Engineer: How does a binder satisfy the backbone hydrogen bonds of an exposed strand edge while also covering the greasy side chains beside it? That is the problem posed by this FAS1-like dehydratase domain-containing protein.

The target is: MALDPSVVGTIIPGHEALVEPGRLRFFAQAIGETNPIYGDVEAAKAAGHRDLVVPPTFLFCLDMEKPDPFALVRSLKIDMRYVLHGEQSFEYHALAYAGDTLAYNGKVTDVYSKKNGALDFLVRTAEVTRDGELIARLTNTLVVRNPKAQK

The starting 72-residue minibinder is: MKIFSIRISFDYDDDNDTVKIKVIVKGNDIEDEKTVTAVASDFGVYFNGYSAEAIAKALKKFSNIDVSVYID

Backbone model:
Amino acid sequence: MALDPSVVGTIIPGHEALVEPGRLRFFAQAIGETNPIYGDVEAAKAAGHRDLVVPPTFLFCLDMEKPDPFALVRSLKIDMRYVLHGEQSFEYHALAYAGDTLAYNGKVTDVYSKKNGALDFLVRTAEVTRDGELIARLTNTLVVRNPKAQK
Amino acid sequence: MKIFSIRISFDYDDDNDTVKIKVIVKGNDIEDEKTVTAVASDFGVYFNGYSAEAIAKALKKFSNIDVSVYID
Repeated sequence: MALDPSVVGTIIPGHEALVEPGRLRFFAQAIGETNPIYGDVEAAKAAGHRDLVVPPTFLFCLDMEKPDPFALVRSLKIDMRYVLHGEQSFEYHALAYAGDTLAYNGKVTDVYSKKNGALDFLVRTAEVTRDGELIARLTNTLVVRNPKAQK
Repeated sequence: MKIFSIRISFDYDDDNDTVKIKVIVKGNDIEDEKTVTAVASDFGVYFNGYSAEAIAKALKKFSNIDVSVYID
């Protein structure tokens, strides 16, 4: 039920993801993003970028491209039916572009409960780098609802 | 480019299955914040891909904050 505090500091196995232009264009279309820097290379270059710009929030999609994206949740015996987004933050230090290979390295940074155990929280932080350069730090909080303790 | 940040927070109401979504974008001496109320079940992660699209929609559709002004 409650998450074990000893999971704090657990290293999430790292992965790399290639930023494919087709995925960027599809993502931009799916979310209704019309700024041409995300889908038209010539427009991106005219705006001063070297290639298609990775749209904000897309770095979370690439975090999910690891071979077993549910391994941590499964190891904690979390029932995915009761998982909600709690918080997602991105701290950008540089932009990513189509063609970049991004490395993700993360860990569990906190676990806690609220509402007398009705809600459990799992916090994970990842650094995203390109050739050793910090692109962004991502922090994700999942909320796990306990239907038997709902209050 | 200066450091900029996006924070999307979900505050669920126990009794009404609603969620208050707060979006904060900061950078380049600019700060934008928007809060909207939505249906909590629309933000479940049991969906394929952890509902990554839900995070993007919270920023783009619900907040309508123009992030391009933070990207020089």

Analyst: The binder pairs its first strand with the target's edge from G86 to Y92, lays a helix against target T57 and F60, and reaches target M80 to H85 with a loop. All structures and binding effects here are model predictions, and experiments could disagree.

Engineer: What does the binder mutant A52P/V67L do?

Analyst: Predicted binding is about level, so the start remains the incumbent. In the first helix, proline touches target F60 and C61, as alanine does. In the second, leucine keeps target P56 and adds Y92. The pose shifts, and binder Y46 and G49 gain hydrogen bonds to target H85 while binder Y12 loses one.

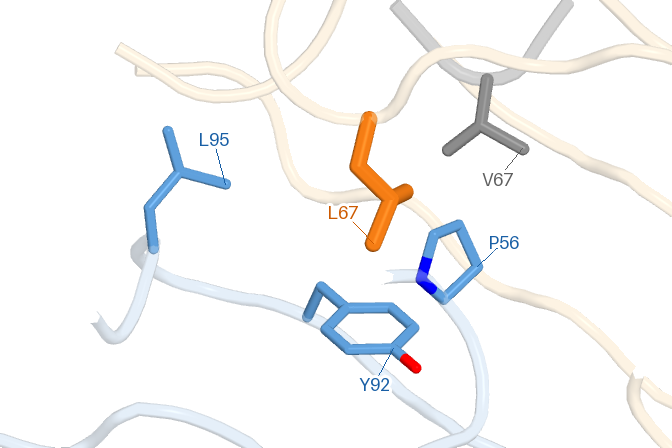
V67L near target P56, Y92 and L95, with the old binder overlaid on the new pose, the old side chain gray, the new orange and the target blue. Here and below, any dashes link polar atoms that lie close in one sampled model; a bond that most other predictions lack is treated as absent in the text.

Engineer: And A52S?

Analyst: No real change is predicted. Serine meets the same target F60 and C61, and its hydroxyl finds no hydrogen-bond partner across the interface.

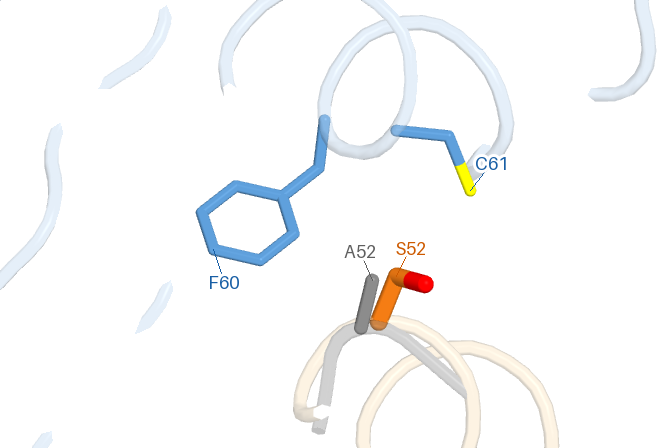
A52S beside target F60 and C61.

Engineer: What about G44L/Y46M, in the loop?

Analyst: The prediction is a tie. Leucine rests against target L84, which glycine only grazes, and methionine takes over tyrosine's contacts with target M80 and R81. Those contacts apparently do not require a ring.

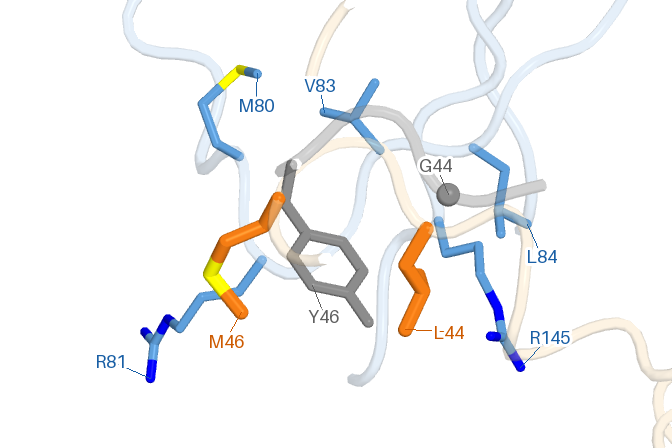
G44L/Y46M near target M80, R81, V83, L84 and R145.

Engineer: How does I8F fare in the first strand?

Analyst: It comes out even with the start. The backbone hydrogen bond to target Q88 persists, and the ring adds contacts with target T57 and F90, but the extra packing brings no predicted benefit.

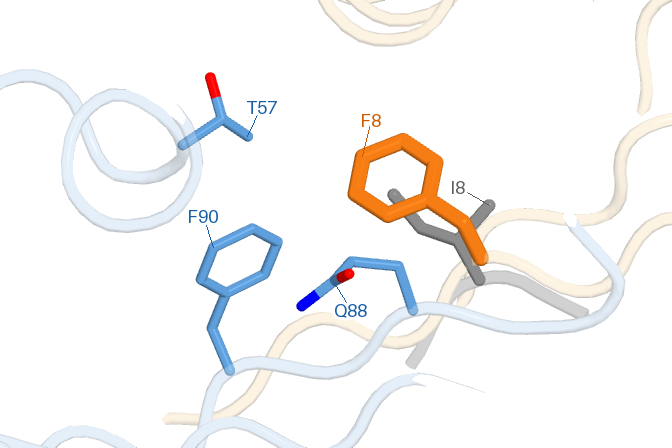
I8F with target T57, Q88 and F90.

Engineer: What happens with K2I/A52P?

Analyst: This is a predicted gain, and it becomes the incumbent. Near the binder's N terminus, lysine only brushes target Y92, whereas isoleucine lies against E91 and H93. Proline adds target M64 to F60 and C61, and binder Y50 picks up target V83 and H85. Proline may steady the start of the helix, but its earlier pairing was neutral, and neither substitution can take the credit alone.

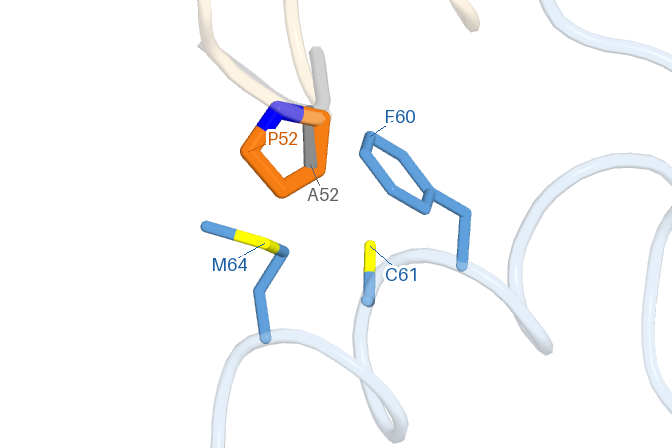
A52P beside target F60, C61 and M64.

Engineer: On that incumbent, what does I3L do?

Analyst: Modelled binding hardly moves, so isoleucine stays. Either residue makes the strand's backbone hydrogen bond to target Y92 and touches H93 and A94. Binder I6 gains target P56, while binder I2 loses target H93.

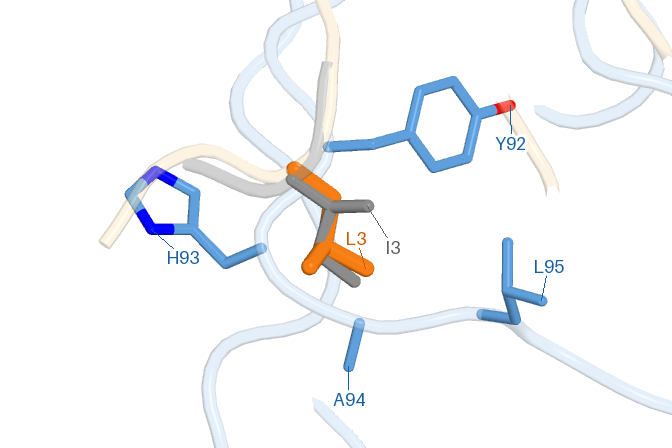
I3L near target Y92, H93, A94 and L95.

Engineer: And I8A?

Analyst: A predicted loss. The backbone bond to target Q88 survives, but binder Y50 loses target M64, F70 and N140. Isoleucine's bulk may support the surrounding binder structure, which would make the effect indirect.

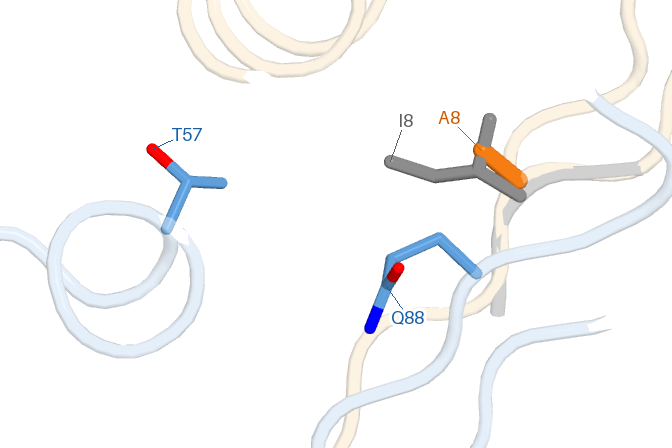
I8A with target T57 and Q88.

Engineer: What comes of V45W, in the loop?

Analyst: It gives a predicted gain and joins K2I/A52P in the incumbent. Valine touches target L84, while tryptophan instead reaches F70 and M80 and makes a backbone hydrogen bond with V83. Binder F43 also gains a backbone bond to target H85. The broad indole plausibly suits this aromatic and sulfur-containing patch and helps seat the loop.

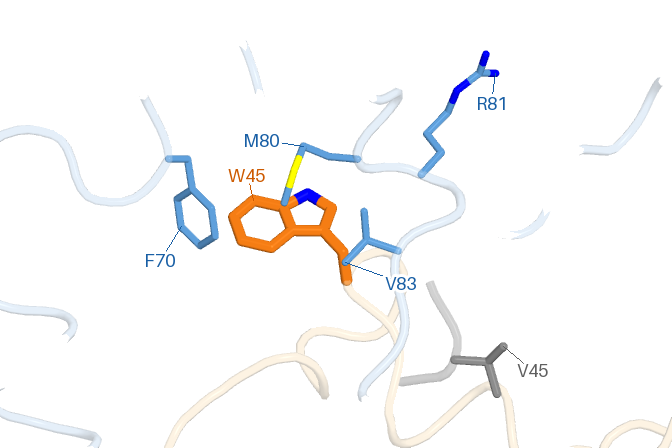
V45W near target F70, M80, R81 and V83, with the old binder overlaid on the new pose.

Engineer: What about S51A, just before the first helix?

Analyst: The prediction is a loss. Serine has a hydrogen bond with target H85, which alanine scarcely contacts, and binder F43 loses its bond to that histidine too. The hydroxyl may help hold the loop in shape.

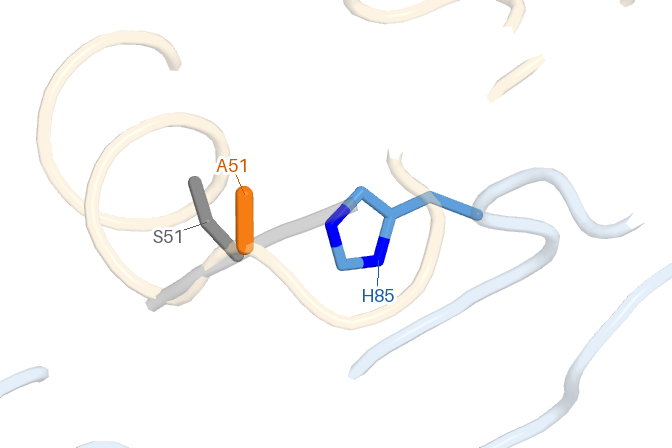
S51A beside target H85.

Engineer: And K57L, within that helix?

Analyst: That also brings a predicted loss. Lysine has no lasting target contact and leucine reaches target I31, yet binder F43 and W45 lose their backbone bonds to target H85 and V83. The new hydrophobic contact seems not to repay the disturbed loop.

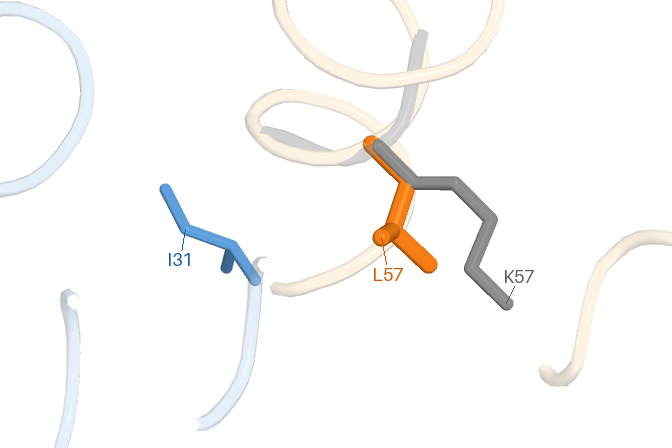
K57L beside target I31.

Engineer: How does Y12D compare?

Analyst: The predicted loss is large. Late in the first strand, tyrosine covers target L84 and H85 and hydrogen-bonds to the H85 backbone. Aspartate still touches and bonds to H85 but leaves L84, and binder F10, D14 and F43 each lose an interaction. A short, charged group is probably a poor cover for this partly nonpolar surface.

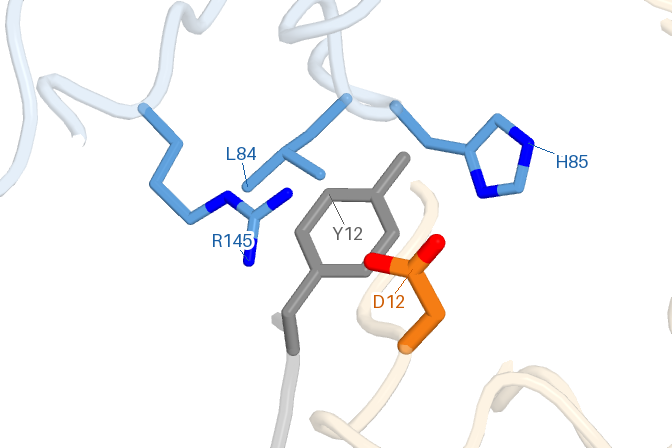
Y12D with target L84, H85 and R145.

Engineer: What does V67L do as a single substitution?

Analyst: Against this incumbent, it is a predicted loss. Both side chains touch target P56, but binder S68 loses its hydrogen bonds to target N35 and Y38, and binder I71 parts from target Y38. The longer side chain may nudge the second helix away.

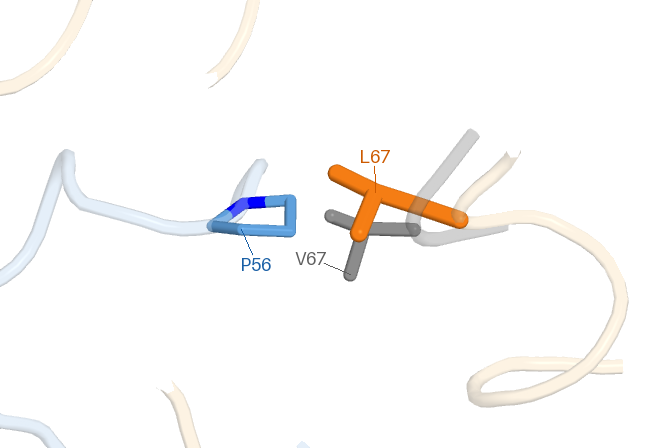
V67L beside target P56.

Engineer: And I2L/I3V?

Analyst: A large loss is predicted. Leucine keeps target E91 and H93 and even adds a backbone hydrogen bond to H93. Valine keeps the strand pairing but trades packing against target A94 for Y92. Farther off, binder I6 loses its packing with target F90, and binder S68 its bonds to target N35 and Y38. Side-chain shape here may affect how the binder sits, though neither substitution is isolated.

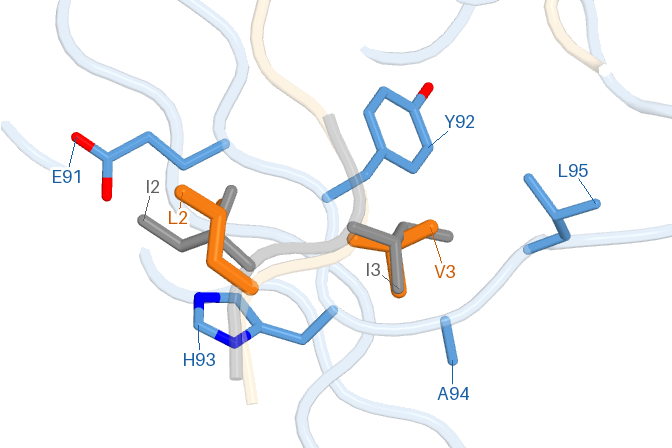
I2L/I3V along target E91, Y92, H93, A94 and L95.

Engineer: What does I8F do on the present incumbent?

Analyst: Now it produces a large predicted loss. The ring again adds target T57 and F90 while the Q88 bond holds, but binder I6 stops packing against target F90, and binder Y50 leaves target L84. The ring may compete with I6 for room. Since it was neutral on the start, its cost seems to depend on the background.

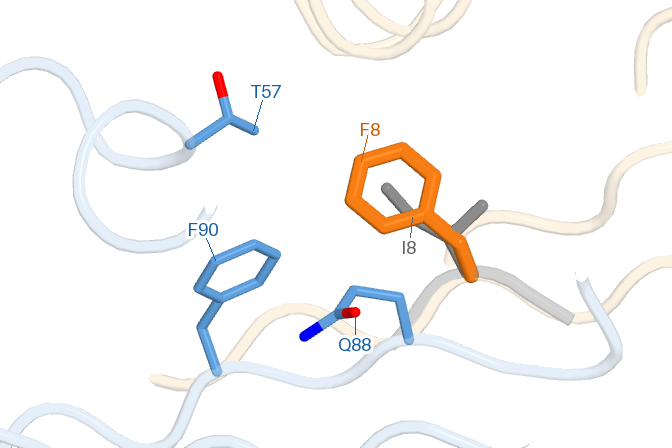
I8F with target T57, Q88 and F90.

Engineer: And I3L, with W45 in place?

Analyst: This time the mutant shows a predicted loss. Its own contacts with target Y92, H93 and A94 are unchanged and do not explain it. Binder I2 loses target H93, as it did in the neutral case, but now binder S9 also loses its bond to target E87, and binder Y50 leaves target V83.

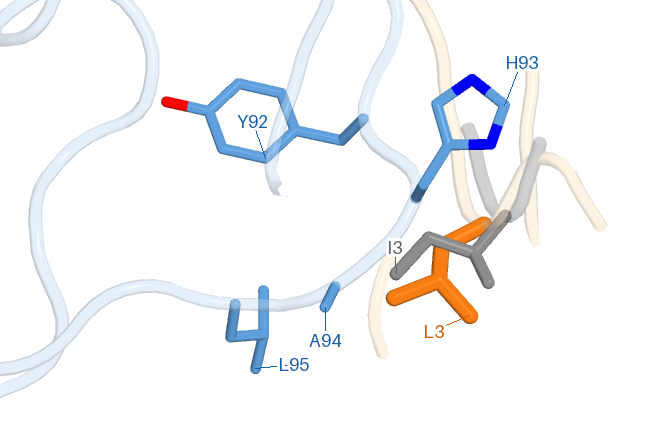
I3L near target Y92, H93, A94 and L95.

Engineer: What about N48L/A56S?

Analyst: The pair amounts to a predicted loss. In the loop, asparagine has no steady partner on the target, and leucine only skims target V83 and H85. In the helix, serine keeps alanine's contact with target I31 but exchanges F27 for a hydrogen bond to T57. Binder F43 also loses its bond to target H85. A hydroxyl may suit the nonpolar patch poorly, but either substitution could be responsible.

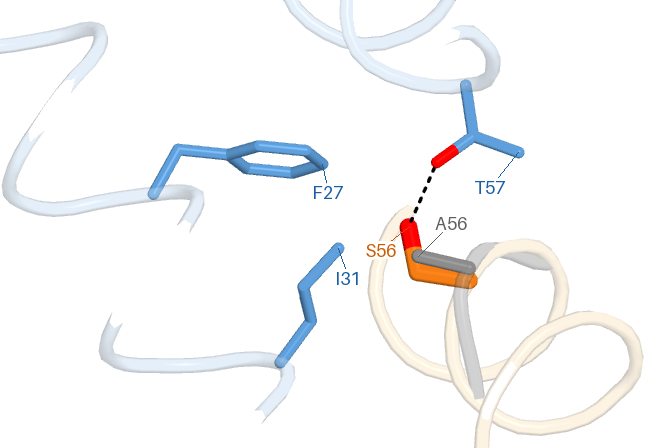
A56S with target F27, I31 and T57.

Engineer: Which design comes out best overall?

Analyst: K2I/V45W/A52P, with a large predicted gain over the start and a confidently modelled interface.

Its sequence is: MIIFSIRISFDYDDDNDTVKIKVIVKGNDIEDEKTVTAVASDFGWYFNGYSPEAIAKALKKFSNIDVSVYID

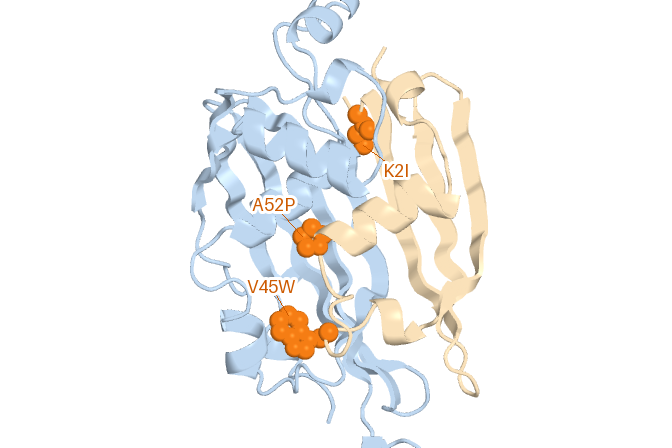
The final complex, with the target pale blue, the binder pale orange and the side chains of K2I/V45W/A52P as orange spheres.

Engineer: So what does this target want from a binder?

Analyst: The predictions favor a strand paired with target G86, Q88, F90 and Y92, with isoleucines at binder positions 2, 3, 6 and 8 and a tyrosine at 12 covering target L84 and H85. In the loop, they favor a large aromatic at 45 against target F70 and M80, with binder F43, Y50 and S51 gathered around target H85. The first helix presents nonpolar P52, I55 and A56 to the surface formed by target F27, I31, T57 and F60. The second does best with compact V67, alongside S68 bonding to target N35 and Y38.

They disfavor aspartate at binder position 12, alanine at 51, leucine at 57, and shrinking or enlarging residue 8 in the improved designs. Even conservative swaps at 2 and 3 or at 67 can be costly, and an added contact is no sign of a gain when hydrogen bonds or packing give way elsewhere.